# Reading a Nanobody Interface, One Replacement at a Time

The target is the RlpA-like protein double-psi beta-barrel domain-containing protein from Hymenoscyphus.

Target sequence: MQFPECILATLALSLPLASAFSGKATFYEPNGLGSCGQQLTADSGTVALSRSHDGNCGRTVRVNLNGRSVTAKVADACSGCVSDGIDLTKSKFLELGGNTGTASLSVSWDFV

Starting nanobody, numbered sequentially along the chain: QVQLVETGGGSVQAGDSLTLSCAASERTDSIDAMGWYRQVPGKEREPVAALSLRWGITNYADSVEGRFTISRDNAKNTMYLRMSSLKPEDTAVYYCAALEHLDGSGGKQYWGQGTQVTVSS

Folding the sequences together gives this model.
């Protein structure tokens, strides 16, 4: 009996790849309560999202720039961010390749 | 401008319970979160418990989880901290905090004047 079923089922999982968001990334140095109800610092490894992305507390975003990729947990709101702009705690902004003299970075990001 | 007033502090024995209250001076829909911090003299103020008002998320410090409960009465604009099974290491000044989002990230933090909790062994 010879049925070697090598099913190369490329089930193309068309994972619904939502388009990555594009926006400006800035940094800030929180020292206190964040909008998601936790203490934040410049080293918290977190991100603030605009109000158009409300309801995402505790989710992780991946932020990409020039082959670099960082993750940050959503822990705050940025009422000054437009649309898909984000505000990273300083540690994550530096990890992504920014510095304190950089006003903003043009990034892509999405939830993971 | 939001003013926060803590009440309910006092001296108790280990194993006792206390409930702290934090009354905000006016209702404001721009408060995103409220919480409790505590400070022992000579140490940094540390978070104890917090509540995200927009999303209903609660967070507790590991040292108090299971013993303390944060809650809010929206109608009275008052937040509570029920502290059970108190230990001498819970002795501190307890501060109420509120985050008002006005612009940018980080918002504006408001602090109460604090209420002393003393737990004797």
């Amino acid at each position: 009996m010879q049925f070697p079923e090598c099913i190369l089922a490329t089930l193309a999982l068309s994972l619904p790849l939502a388009s990555a968001f594009s926006g400006k990334a800035t940094f800030y140095e929180p020292n206190g309560l964040g909008s998601c109800g936790q203490q934040l610092t410049a080293d918290s490894g977190t991100v603030a999202l605009s109000r158009s992305h409300d309801g995402n507390c505790g989710r992780t975003v991946r932020v990409n720039l020039n082959g670099r990729s960082v993750t940050a947990k959503v822990a705050d709101a940025c009422s000054g961010c437009v649309s898909d702009g984000i505000d990273l705690t300083k540690s994550k902004f530096l990890e992504l390749g920014g510095n304190t003299g950089t006003a903003s970075l043009s990034v892509s990001w999405d939830f993971v | 401008q939001v003013q926060l007033v803590e009440t309910g502090g006092g001296s108790v024995q280990a194993g006792d319970s206390l409930t702290l209250s934090c009354a905000a001076s006016e209702r404001t829909d721009s408060i995103d979160a409220m919480g409790w911090y505590r400070q022992v003299p000579g140490k940094e103020r540390e978070p104890v418990a917090a509540l995200s008002l927009r999303w209903g998320i609660t967070n507790y410090a590991d040292s108090v989880e299971g013993r303390f409960t944060i809650s809010r009465d929206n109608a009275k604009n008052t937040m509570y901290l029920r502290m059970s099974s108190l230990k001498p290491e819970d002795t501190a000044v307890y501060y109420c905090a509120a985050l008002e989002h006005l612009d940018g990230s980080g918002g504006k933090q408001y602090w109460g004047q604090g209420t002393q909790v003393t737990v004797s062994s």

Nobody has measured binding here: the structures and the effects described are all output from a structure prediction model.

## Round 1: positions 102 and 104

If p.Leu102Arg and p.Gly104Ser, both in CDR3, went into the starting binder, would the complex be more or less stable? About equally stable, by prediction, so the starting design remains the running best. Originally, Gly104 makes backbone hydrogen bonds to the target's Ser79, which Leu102 scarcely meets. Afterwards the roles swap: Arg102's backbone bonds to Ser79 and Ser104 scarcely meets it. That exchange may be why little changes.

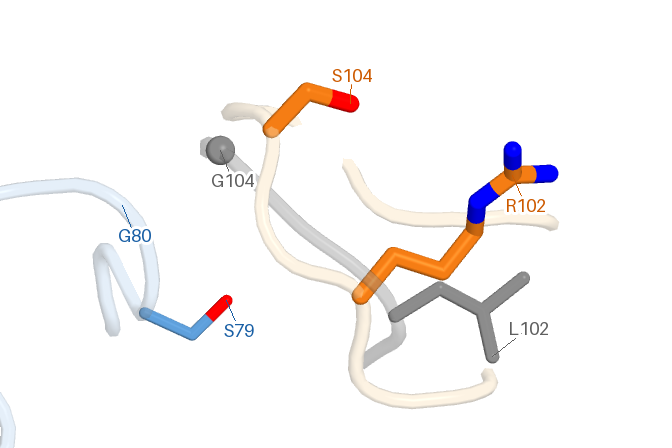
Close-up of p.Leu102Arg and p.Gly104Ser near target Ser79 and Gly80, with old side chains gray, new ones orange and target residues blue. The close-ups each come from a single predicted structure, whose polar contacts are dashed; the text goes by what most predictions agree on, which may be fewer bonds.

## Round 2: positions 34, 54, 57 and 103

Would the binder bind better or worse after p.Met34Tyr (CDR1), p.Arg54Ser and p.Ile57Val (CDR2), and p.Asp103Leu (CDR3)? Much worse, the model predicts, and all four are dropped. In the running best, Arg54 forms a salt bridge with the target's Asp54, Ile57 packs against Cys57, and Asp103's backbone bonds to Ser79. The variant has no reliable predicted placement, so its contacts can't be read. Serine has no charge to offer Asp54, a plausible part of the loss, but four changes came together.

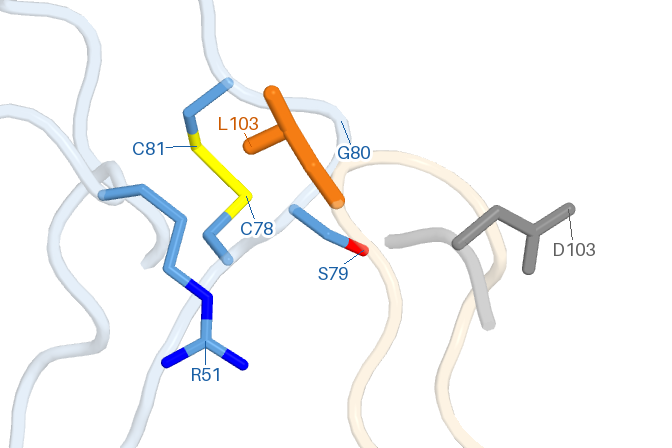
Close-up of p.Asp103Leu, the variant laid onto the earlier design's pose, with target Arg51, Cys78, Ser79, Gly80 and Cys81.

## Round 3: positions 57 and 104

Is p.Ile57Trp (CDR2) with p.Gly104Ala (CDR3) harmful or helpful to the complex? Harmful, according to the prediction; the running best stands. Trp57 still packs on the target's Cys57 and reaches Gly58 too, while Ala104 keeps one backbone bond to Ser79. But neighboring Ser105 loses its hydrogen bond to Asp87 and its packing on Tyr28 and Cys78. Perhaps the added bulk unsettles the loop; the pair doesn't show which replacement is responsible.

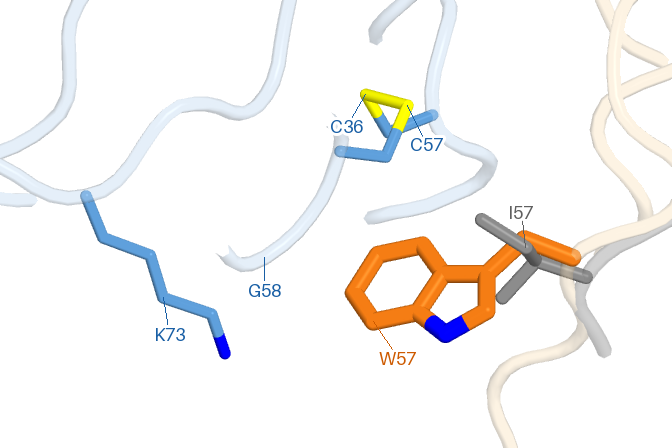
Close-up of p.Ile57Trp with target Cys36, Cys57, Gly58 and Lys73.

## Round 4: positions 50, 99, 104 and 109

If we swap in p.Ala50Tyr (CDR2) with p.Leu99Tyr, p.Gly104Leu and p.Gln109Met (CDR3), does the binder hold onto the target any differently? Yes: it is predicted to lose much of its hold, and nothing is carried forward. Before, Ala50 sits against the target's Gly37, Leu99 packs on Leu33, Gly34 and Ser35, and Gln109's side chain bonds to Leu33's backbone. The model can't place the new complex dependably. Tyrosine is far larger than alanine, so crowding at Gly37 is one possible cause among four.

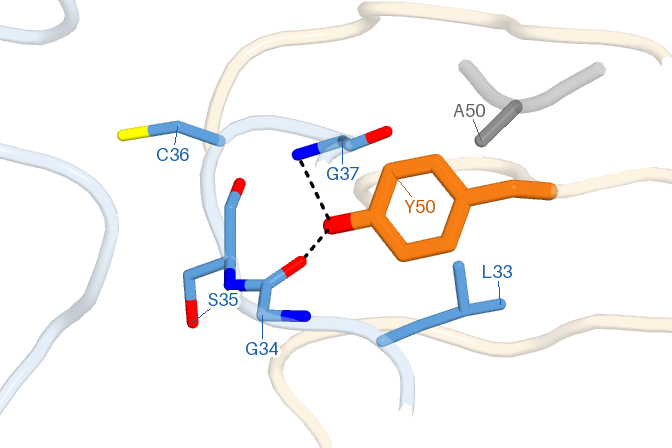
Close-up of p.Ala50Tyr with target Leu33, Gly34, Ser35, Cys36 and Gly37.

## Round 5: positions 32, 54, 55 and 105

Claim: the variant with p.Asp32Ile (CDR1), p.Arg54Tyr and p.Trp55Thr (CDR2), and p.Ser105Met (CDR3) binds the target about as well as the running best. True or false? False; it is expected to bind far worse, and the running best is kept. There, Asp32 pairs with the target's Arg51, Arg54 with Asp54, and Trp55 packs across Ser35, Asp54, Gly55 and Cys57. No trustworthy pose emerges for the variant. Two charged partners vanish at once, which probably hurts, though the shares can't be separated.

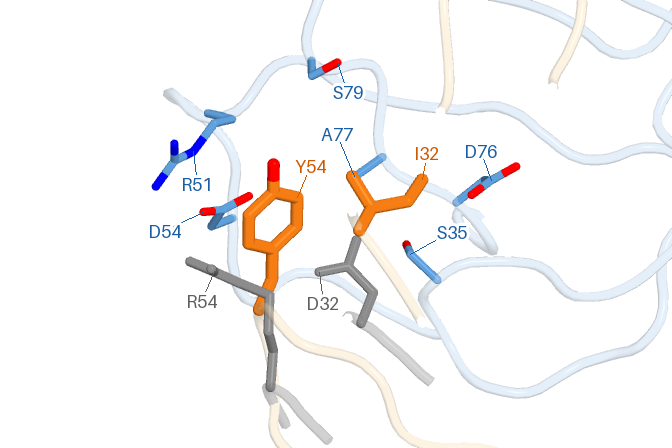
Close-up of p.Asp32Ile and p.Arg54Tyr with target Ser35, Arg51, Asp54, Asp76, Ala77 and Ser79.

## Round 6: positions 99 and 107

With p.Leu99Pro and p.Gly107Trp, both in CDR3, would the complex be more or less stable? More stable, in the model's estimate; both are carried forward in a new running best. Pro99 keeps only the Leu33 part of Leu99's packing. Gly107 had no steady contact, whereas Trp107 packs on the target's Tyr28, Pro30, Asn31 and Gly32. The whole pose shifts as well. The broad aromatic surface of Trp107 is a likely contributor, but the pair was tried together.

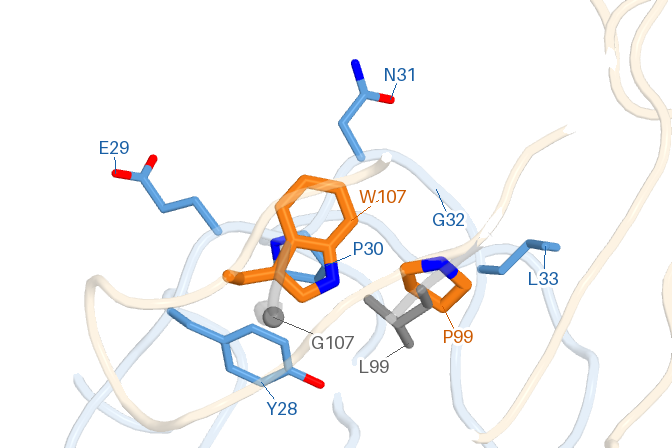
Close-up of p.Leu99Pro and p.Gly107Trp, the old binder laid onto the new pose, with target Tyr28, Glu29, Pro30, Asn31, Gly32 and Leu33.

## Round 7: positions 32 and 104

Would the binder bind better or worse after p.Asp32Trp (CDR1) and p.Gly104Val (CDR3)? Better, the prediction says, and both join the running best. Asp32 gives up its salt bridge with the target's Arg51, while Trp32 packs on Ser35, Arg51, Ala77 and Ser79. Val104 trades a backbone bond to Asp87 for packing on Thr26. Extra nonpolar contact may outweigh the lost polar links, with credit undivided between the two.

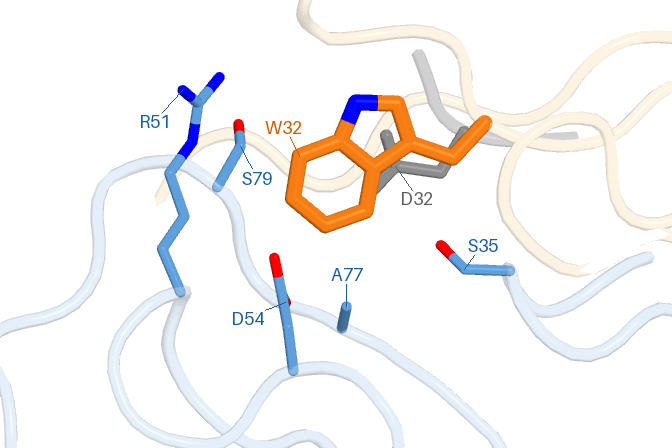
Close-up of p.Asp32Trp with target Ser35, Arg51, Asp54, Ala77 and Ser79.

## Round 8: positions 52 and 104

Is p.Ser52Leu (CDR2) with p.Val104Asn (CDR3) harmful or helpful? Very harmful, by prediction, so Ser52 and Val104 stay. Asn104 actually gains hydrogen bonds to the target's Thr26 and to Ile86's backbone. Leu52, however, still packs on Cys36 but loses Ser52's bond to Ser35's backbone, and nearby Trp55 and Ile57 lose their packing on Cys57. Leucine's nonpolar side chain can't replace that bond, which may be part of the cost.

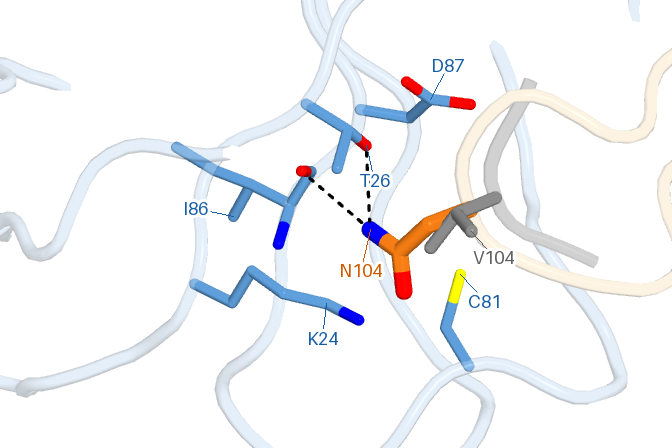
Close-up of p.Val104Asn with target Lys24, Thr26, Cys81, Ile86 and Asp87.

## Round 9: positions 97 and 105

If p.Ala97Val and p.Ser105Ala, both in CDR3, are swapped in, does the binder hold on any differently? Yes, it is predicted to lose some hold, and the running best is unchanged. Val97 gains packing on the target's Leu33. Ser105 had bonded through its side chain to Phe27's backbone and through its own backbone to Asp87; Ala105 has no steady contact. Alanine lacks the hydroxyl needed for the first bond, a probable factor.

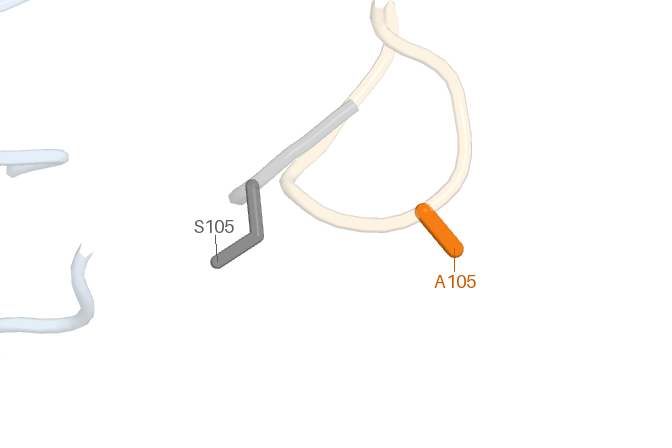
Close-up of p.Ser105Ala, the old binder laid onto the new pose; no target residue is close enough to be drawn.

## Round 10: positions 52 and 107

Claim: the variant with p.Ser52Asn (CDR2) and p.Trp107Arg (CDR3) and the running best bind about equally. True or false? False; the variant is computed to bind far worse and is set aside. Ser52 bonds to the backbone of the target's Ser35, and Trp107 covers Tyr28, Pro30, Asn31 and Gly32 while bonding to Leu33's backbone. The variant yields no dependable pose. Arginine lacks tryptophan's aromatic surface, which may matter here, but Asn52 could share the blame.

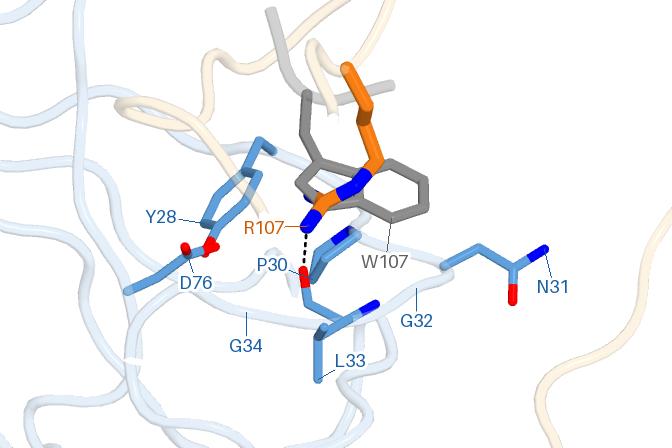
Close-up of p.Trp107Arg with target Tyr28, Pro30, Asn31, Gly32, Leu33, Gly34 and Asp76.

## Round 11: positions 29 and 59

Would p.Asp29Trp (CDR1) with p.Asn59Gly (CDR2) leave the complex more or less stable? Much less stable, the model suggests; neither is kept. Trp29 gains packing on the target's Arg51 and a backbone bond to it. Asn59's side chain had bonded to Gly37's backbone, and glycine, having no side chain, cannot. Ser105 and Trp107 also lose hydrogen bonds elsewhere. The missing Asn59 bond plausibly contributes, though it hardly accounts for so large a drop alone.

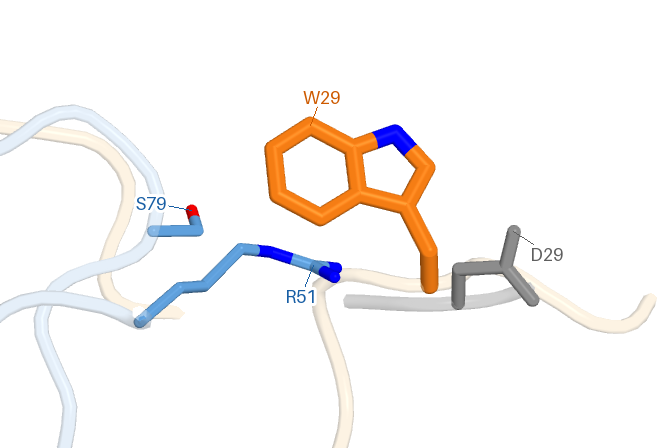
Close-up of p.Asp29Trp with target Arg51 and Ser79.

## Round 12: positions 57, 99, 105 and 109

Would binding be better or worse after p.Ile57Leu (CDR2) with p.Pro99Val, p.Ser105Gln and p.Gln109Phe (CDR3)? Far worse, it is predicted, and the running best survives intact. In it, Ile57 packs on the target's Cys57, Pro99 packs on Leu33, and the side chains of Ser105 and Gln109 bond to the backbones of Phe27 and Leu33. The variant's pose is too uncertain to interpret. Phenylalanine can't supply Gln109's side-chain bond, one likely loss among four changes.

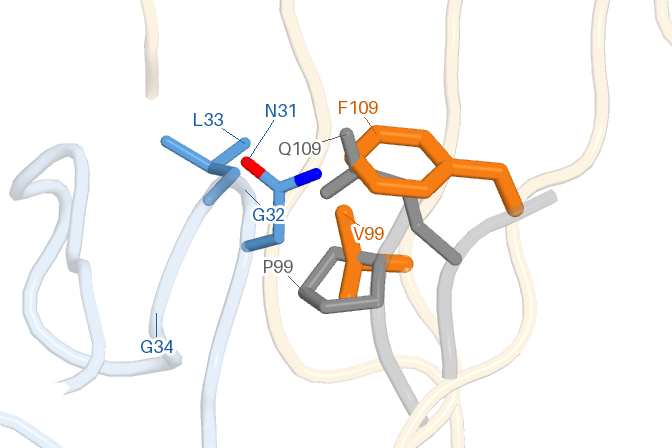
Close-up of p.Pro99Val and p.Gln109Phe with target Asn31, Gly32, Leu33 and Gly34.

## Round 13: positions 32, 102, 106 and 108

Is the set p.Trp32Asp (CDR1), p.Leu102Lys, p.Gly106Asn and p.Lys108Val (CDR3) harmful or helpful? Helpful, by the model's reckoning; all four are carried forward. Asp32 restores the salt bridge with the target's Arg51 and the hydrogen bond to Ser35. Residue 102 keeps its backbone pairing with Gly80, while 106 and 108 make little or no contact before or after. Opposite charges suit Asp32 and Arg51, but Trp32 arrived in a favorable round too, so the gain can't be pinned on this reversal.

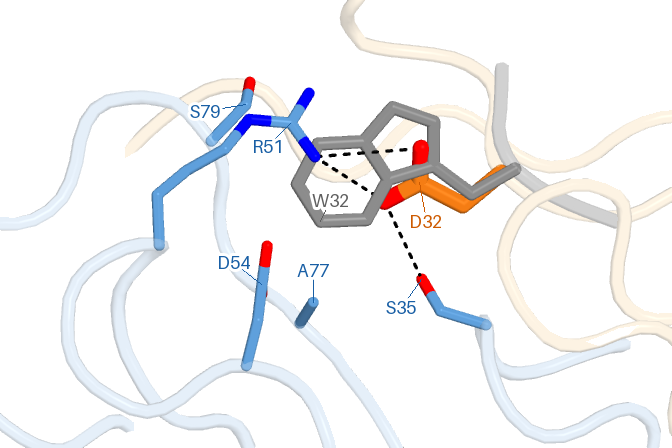
Close-up of p.Trp32Asp with target Ser35, Arg51, Asp54, Ala77 and Ser79.

## Round 14: positions 102 and 109

With p.Lys102Asp and p.Gln109Asp, both in CDR3, does the binder hold onto the target any differently? Yes, it is predicted to lose its hold badly, so Lys102 and Gln109 remain. Lys102 pairs backbone to backbone with the target's Gly80; Gln109 packs on Gly32 and bonds to Leu33's backbone. The new complex can't be placed with confidence. Each replacement adds negative charge, and aspartate is shorter than glutamine, so a poorer fit at 109 is possible but unproven.

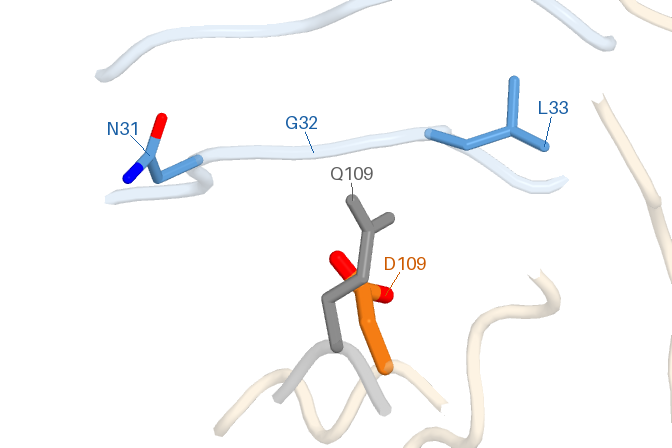
Close-up of p.Gln109Asp with target Asn31, Gly32 and Leu33.

## Round 15: positions 29, 59, 99 and 107

Claim: adding p.Asp29Glu (CDR1), p.Asn59Tyr (CDR2), p.Pro99Leu and p.Trp107Leu (CDR3) leaves binding about equal. True or false? False; binding is expected to be far worse, and all four are discarded. Asp29's backbone bonds to the target's Arg51, Asn59 bonds to Gly37's backbone, Pro99 packs on Leu33, and Trp107 spans Tyr28 to Gly32. No firm pose replaces these contacts. Leucine is smaller than tryptophan and not aromatic, so lost coverage at 107 may contribute.

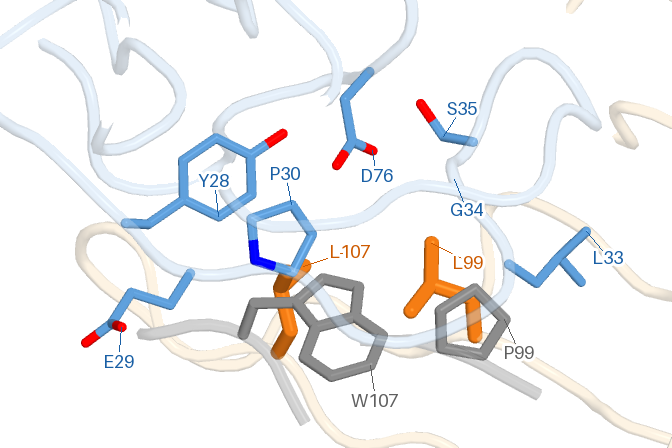
Close-up of p.Pro99Leu and p.Trp107Leu with target Tyr28, Glu29, Pro30, Leu33, Gly34, Ser35 and Asp76.

## Round 16: positions 103 and 109

If p.Asp103Val and p.Gln109Met, both in CDR3, went in, would the complex be more or less stable? Less stable, the prediction indicates, and the running best holds. Residue 103 only grazes the target in either form. Met109 packs on the target's Gly32 and Leu33 but loses Gln109's hydrogen bond to Leu33's backbone. Methionine's side chain is poorly suited to replacing that bond, a reasonable though partial explanation.

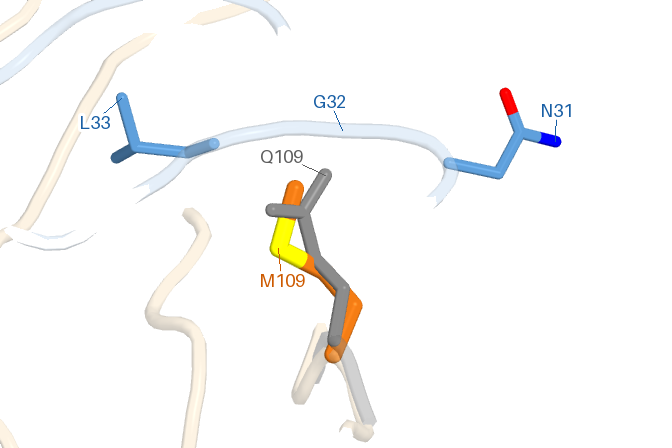
Close-up of p.Gln109Met with target Asn31, Gly32 and Leu33.

## The design that results

The last running best is the overall best, predicted to bind far better than the starting design. It carries Pro99, Lys102, Val104, Asn106, Trp107 and Val108, with Asp32 back as it began.

Final nanobody sequence: QVQLVETGGGSVQAGDSLTLSCAASERTDSIDAMGWYRQVPGKEREPVAALSLRWGITNYADSVEGRFTISRDNAKNTMYLRMSSLKPEDTAVYYCAAPEHKDVSNWVQYWGQGTQVTVSS

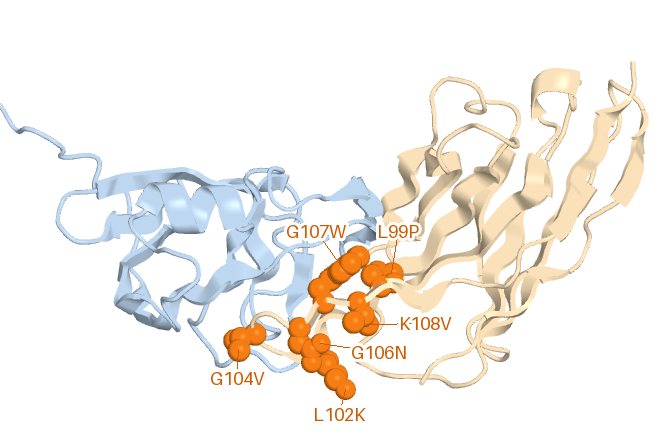
The whole final complex, target pale blue and binder pale orange, with side chains that differ from the start shown as orange spheres.

## What this target wants from a binder

The predictions favor a CDR3 that combines aromatic cover with precise polar contacts. Position 107 seems to want tryptophan over target residues Tyr28 to Gly32; arginine and leucine both appeared in much weaker variants. Position 109 favors glutamine, which both packs and bonds to Leu33's backbone: methionine, phenylalanine and aspartate all came with losses. Serine looks best at 105, and proline at 99 and valine at 104 belong to the best design, though neither was tested alone.

In CDR2, the predictions favor small, polar Ser52 beside Ser35, Arg54 facing Asp54, Trp55 across the Ser35 to Cys57 surface, Ile57 on Cys57, and Asn59 reaching Gly37's backbone. Every replacement tried at these positions came in a weaker variant, always with company. At CDR1 position 32, both aspartate, which pairs with Arg51, and tryptophan, which packs around it, appear in improved designs, so the choice stays open.

What to avoid, on this evidence, is trading away side chains that bond to the target's backbone, even for ones that add packing, and crowding the small residue at position 50. Because every round combined replacements, these are leanings to test one at a time, not settled rules.